The target was an SCP2 domain-containing protein from Micromonosporaceae.

Target sequence: MTDTERPEALAPATEAGLRSGERAAVRAALADLTRAQLVAWLRTPAGAEVLHDAFRRMPDFFVRNLLGEETVARWRVRRPPAEPIEYDLALGPHGCEVRPVAADRPAAVTLVFDSAAFVEMASGARRGVDLMLHGQLRVQGDVQLAMRMERMFGLDGDGPR

Starting minibinder sequence: GRRERLRRFFREVVALLQGMPASGPSNTAEAQVEALQRRYPGLPDGIAQVARFSYAKYAAHAGDPEAQRRVLEDFVDRVDEYLAEQ

Nothing was measured in the laboratory; all structures and binding effects were predicted by computer.

The Y82H mutation boosted predicted affinity for the target. The starting design had no reliable placement, whereas H82, on the binder's fourth helix, rested against the target's L133 and H134. The smaller ring may have fitted this helical patch more easily than tyrosine. This design became the running best.

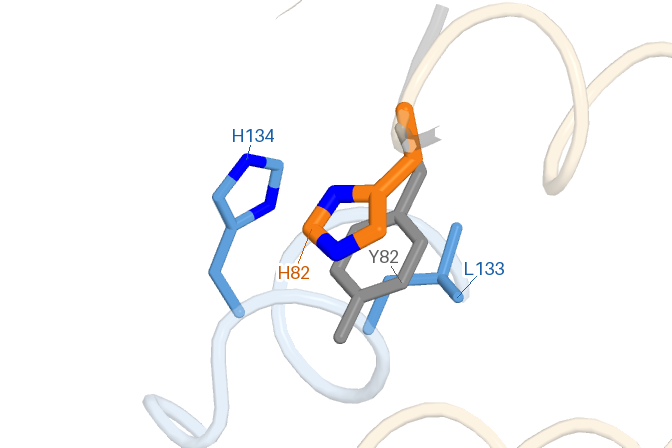
Y82H is shown with the old side chain in gray, the new one in orange, and target residues L133 and H134 in blue. The close-ups each come from a single predicted structure, whose polar contacts are dashed; the text goes by what most predictions agree on, which may be fewer bonds.

The H82S variant was expected to bind about as tightly as the running best. Serine only grazed the target's D130, L133 and H134, while binder residues P44, G46 and I47 picked up contacts with L133. Binder D45 lost its salt bridge to target R138, and binder R52 left target V143. The tie suggested that removing tyrosine had mattered more than adding histidine. H82 was kept.

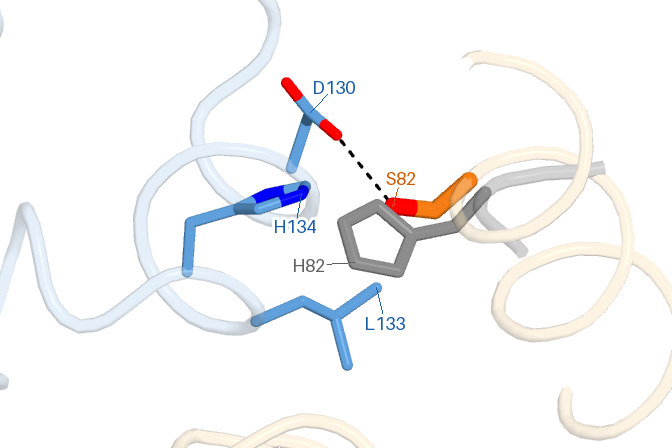
H82S is shown near target D130, L133 and H134, with the old binder laid onto the new pose.

Against the target, D45Q made for an essentially unchanged binder in the prediction. Neutralizing this third-helix residue removed its salt bridge with target R138, leaving glutamine just brushing that residue and G135. Meanwhile, binder Q49 gained packing against target M132 and hydrogen bonds to the backbone of L137 and V139, which may have compensated. The mutation was not retained.

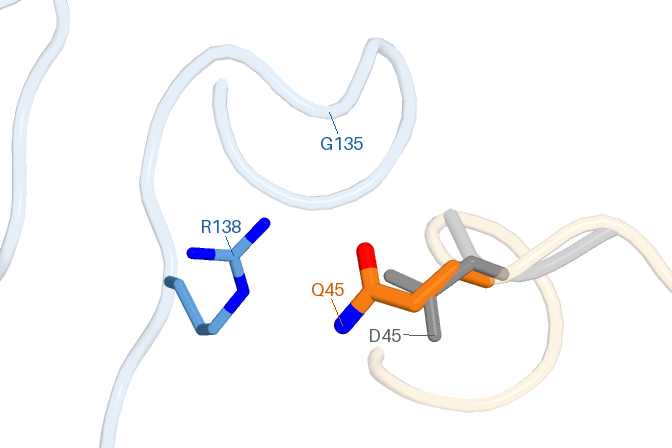
D45Q is shown beside target G135 and R138.

With K57W, the modelled interaction was largely undisturbed. Lysine and tryptophan both lay against target M147 from the third helix, so the lysine's hydrocarbon stem may already have supplied enough nonpolar contact. Binder Q49 gained contacts with target M132 and V139, and binder A56 with target Q144, while the D45 salt bridge disappeared. K57 stayed.

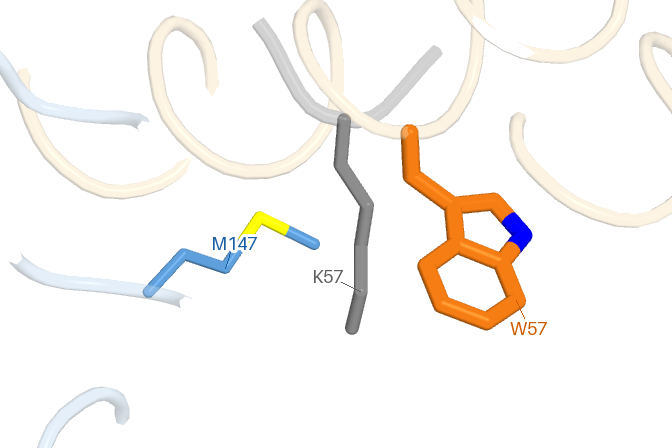
K57W is shown beside target M147.

Q49F was evaluated next, and the result was predicted to be a far looser binder than the running best. Glutamine had leaned on R138 in a target strand; with phenylalanine, no dependable complex emerged. A rigid ring probably suited this spot poorly, and it could not form the backbone hydrogen bonds that glutamine had made in some designs. Q49 was kept.

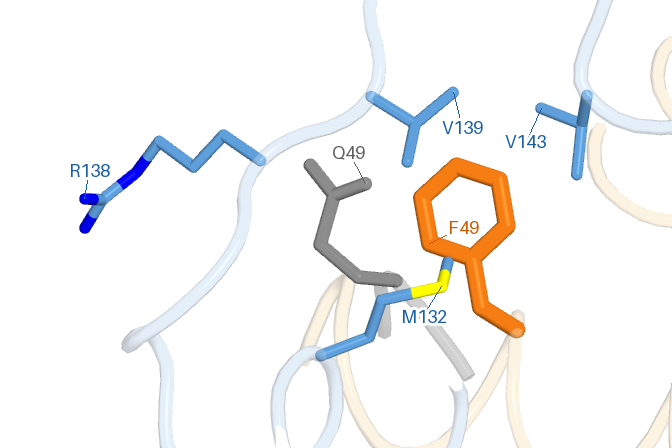
Q49F is shown with target M132, R138, V139 and V143.

Pairing I47M with V50I brought a large predicted impairment. On the third helix, I47 had only skimmed target L133, while V50 had nestled against the hydrophobic V129, M132 and L133. The double mutant could not be placed with confidence. Crowding at this patch was plausible, but this design did not separate the two mutations, and both were dropped.

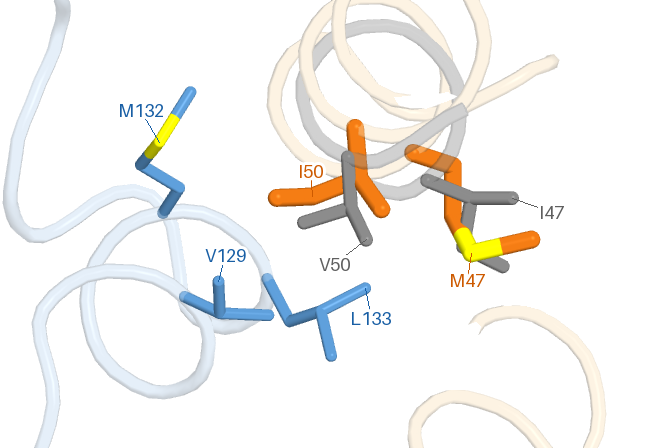
V50I and I47M are shown with target V129, M132 and L133.

The Q49W and A56M mutations together severely compromised computed affinity. Q49 had contacted target R138, and A56 had sat against target V143; with both enlarged, the binder had no well-defined position. The result echoed the trouble with an aromatic ring at position 49, although methionine could also have contributed. Neither was carried forward.

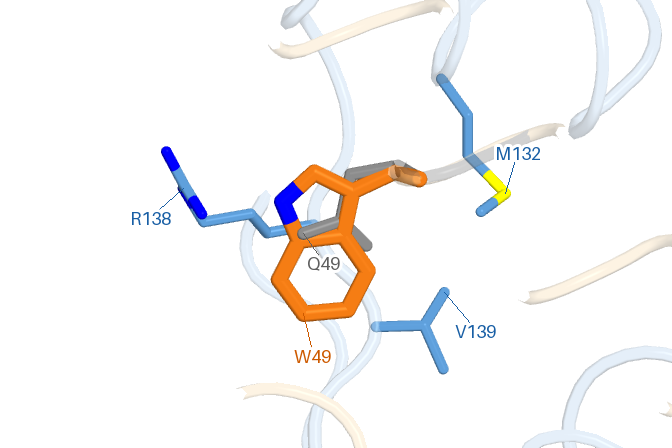
Q49W is shown with target M132, R138 and V139.

The variant combining H82E and E85P was expected to bind much more weakly than the running best. H82 had lain against target L133 and H134, with E85 at the fringe of H134, and no reliable binding mode remained. A charge beside leucine may have been unfavorable, or proline may have disrupted the end of the fourth helix. Both were discarded.

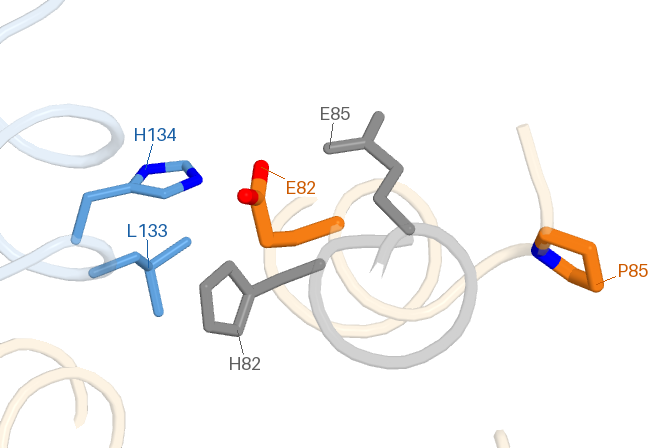
H82E and E85P are shown with target L133 and H134.

Against the target, V79Y made for a worse predicted binder. This fourth-helix valine had made only glancing contact with target L133, yet tyrosine left the binder's placement uncertain. There may have been too little room for a large ring, either at the interface or within the binder. V79 remained.

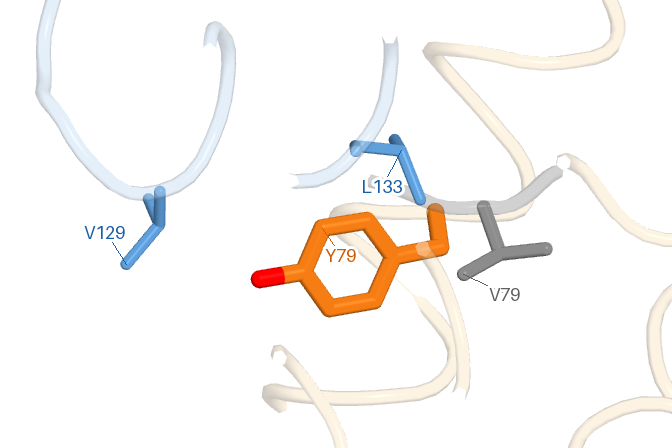
V79Y is shown near target V129 and L133.

Due to S54Y, the modelled interaction was reinforced. Serine, on the third helix, had made no consistent contact with the target, whereas tyrosine reached its V129. The ring probably extended the nonpolar surface covering a residue that binder V50 already touched. This design, carrying Y82H and S54Y, became the running best.

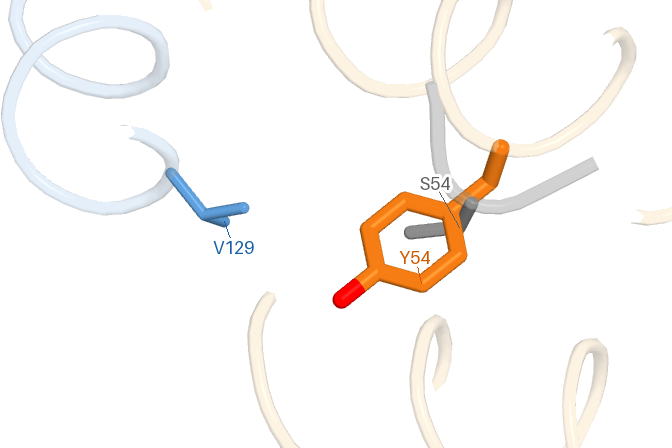
S54Y is shown beside target V129.

When A62P was evaluated, the result was computed to be about as tight a binder as the running best. Neither alanine nor proline engaged the target steadily, and their loop presumably accommodated the stiffer backbone. Elsewhere, the backbone of binder A56 gained a hydrogen bond to target Q144, while binder E85 approached the like-charged target D130. A62 was kept.

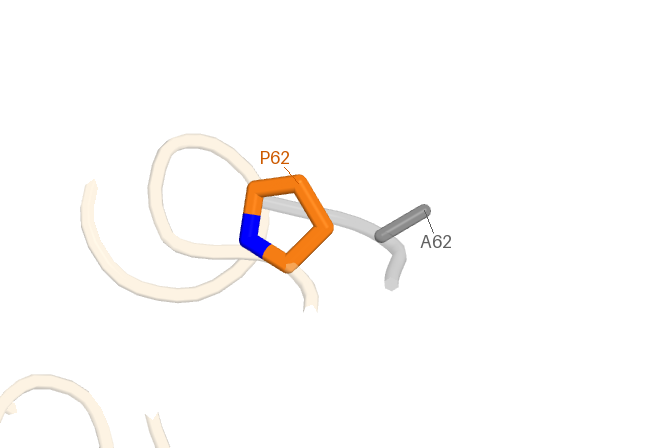
A62P is shown with no target residue close enough to be drawn.

For Q49R, the prediction was an impairment. Arginine still lay against target R138, as glutamine had, but it brought two positive charges together. Repulsion was the likely cost, and a new hydrogen bond from the backbone of binder A56 to target Q144 apparently did not offset it. Glutamine stayed.

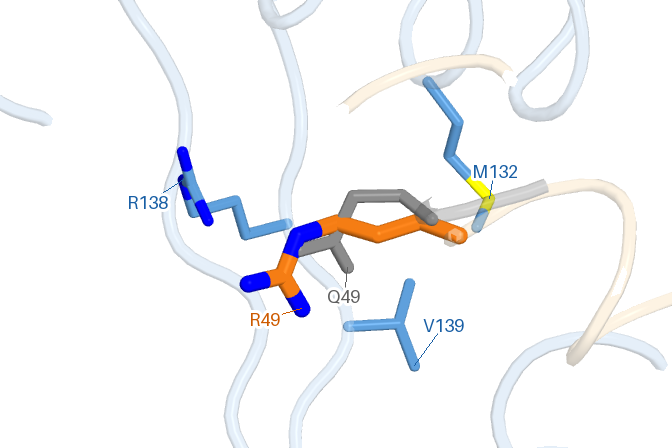
Q49R is shown with target M132, R138 and V139.

The I47L and F53Q mutations sharply compromised predicted affinity. Position 47 remained on the margin of target L133. F53, on the third helix, had spanned target V129, M132, V143 and M147; glutamine lost V129 and put a polar amide among the rest. Binder D45 also lost its salt bridge, though Q49 gained a hydrogen bond to the backbone of target V139. Poorer hydrophobic packing was a reasonable explanation, but I47L could have shared the blame. Neither was retained.

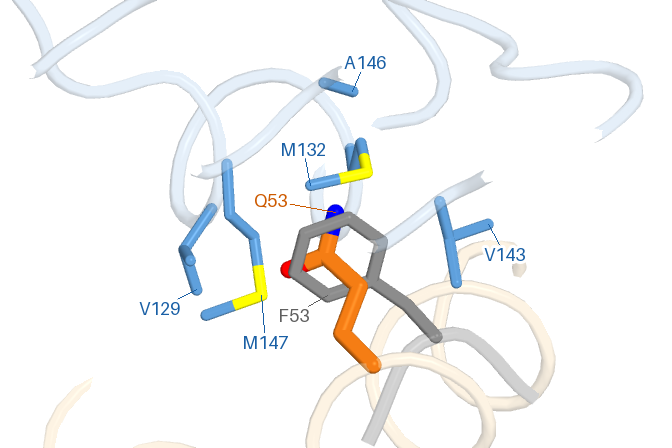
F53Q is shown with target V129, M132, V143, A146 and M147.

The variant with V50I alone was expected to bind more weakly than the running best. Isoleucine met the same target residues as valine, V129, M132 and L133, so the contacts did not explain the loss. The site may have been too snug for an extra carbon. V50 was kept.

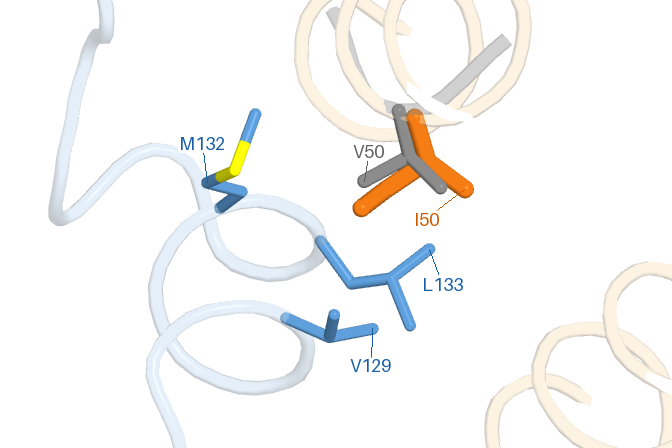
V50I is shown with target V129, M132 and L133.

Against the target, I47E made for a far worse binder in the prediction. Glutamate, like isoleucine, scarcely reached target L133. However, binder K57 lost target M147 and binder H82 lost target H134, even as Q49 gained contacts with target V139. These scattered changes suggested that a charge here disturbed the binder's own packing or its seating on the target. The mutation was dropped.

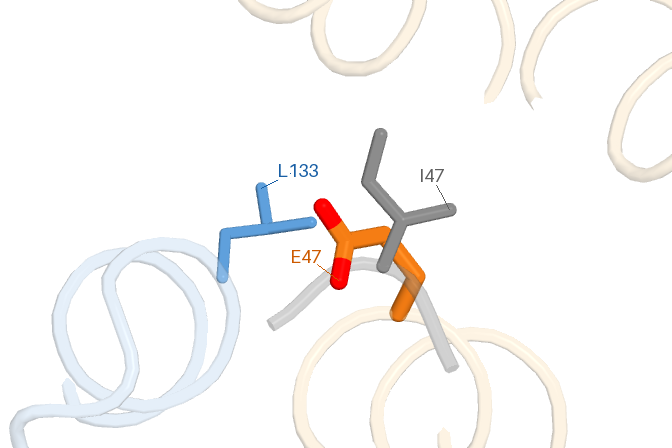
I47E is shown beside target L133.

Due to G46L, the modelled interaction was badly undermined. This third-helix glycine had lightly touched target M132 and L133, and with leucine no convincing arrangement was found. Although those neighbors were hydrophobic, the lack of a side chain may have been what let the helix approach them. G46 remained.

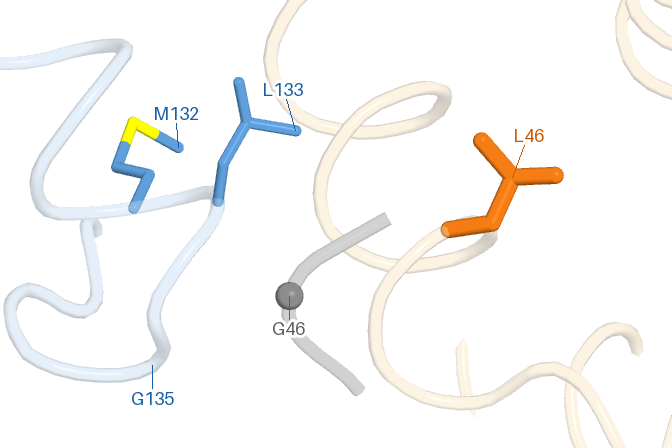
G46L is shown near target M132, L133 and G135, with the variant laid onto the earlier design's pose.

R52V and D74E were evaluated together, and the result was predicted to be a far tighter binder than the running best. On the third helix, valine kept arginine's contact with target V143, while position 74, on the fourth, had no steady target contact before or after. Binder T28 newly met target G141, and binder A29 settled against target V139 and formed a backbone-to-backbone hydrogen bond with G141. Replacing a long, charged side chain with a compact, nonpolar one may have let this segment approach, but neither mutation was tested alone. Both were carried forward.

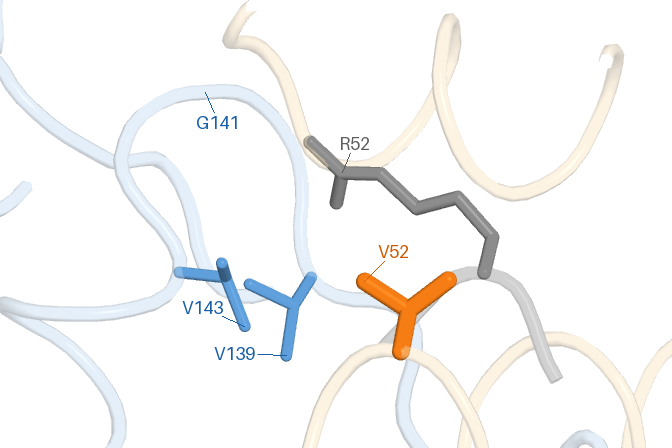
R52V is shown with target V139, G141 and V143.

The best design overall combined R52V, S54Y, D74E and Y82H. It had a confidently modelled interface and was predicted to bind far better than the start.

Final sequence: GRRERLRRFFREVVALLQGMPASGPSNTAEAQVEALQRRYPGLPDGIAQVAVFYYAKYAAHAGDPEAQRRVLEEFVDRVDEHLAEQ

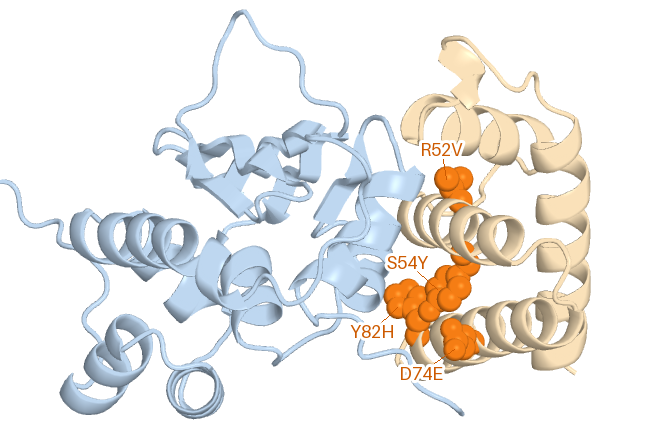
The final complex is shown with the target in pale blue, the binder in pale orange, and side chains that differ from the start as orange spheres.

Overall, the predictions favored a binder whose third helix covered the target's hydrophobic surface with closely sized side chains. Valine at binder position 50 fitted target V129, M132 and L133, and tyrosine at 54 added cover on V129. In the final complex, the aromatic F53 lay across target M132, V143, M147 and E150, the small V52 and A56 met V143, and K57, where tryptophan was tolerated, reached M147.

Around that patch, the predictions favored hydrogen bonds to the target's backbone: from the neutral, polar Q49 to L137 and V139, and from binder A29 and E30 to G141. Position 82, by target L133 and H134, did better with histidine or serine than with tyrosine.

The predictions disfavored extra bulk at binder positions 46, 50 and 79, an aromatic ring or positive charge at 49, and a negative charge at 47. Glutamine at 53, methionine at 56, glutamate at 82 and proline at 85 also warranted caution, though each was seen only alongside another mutation.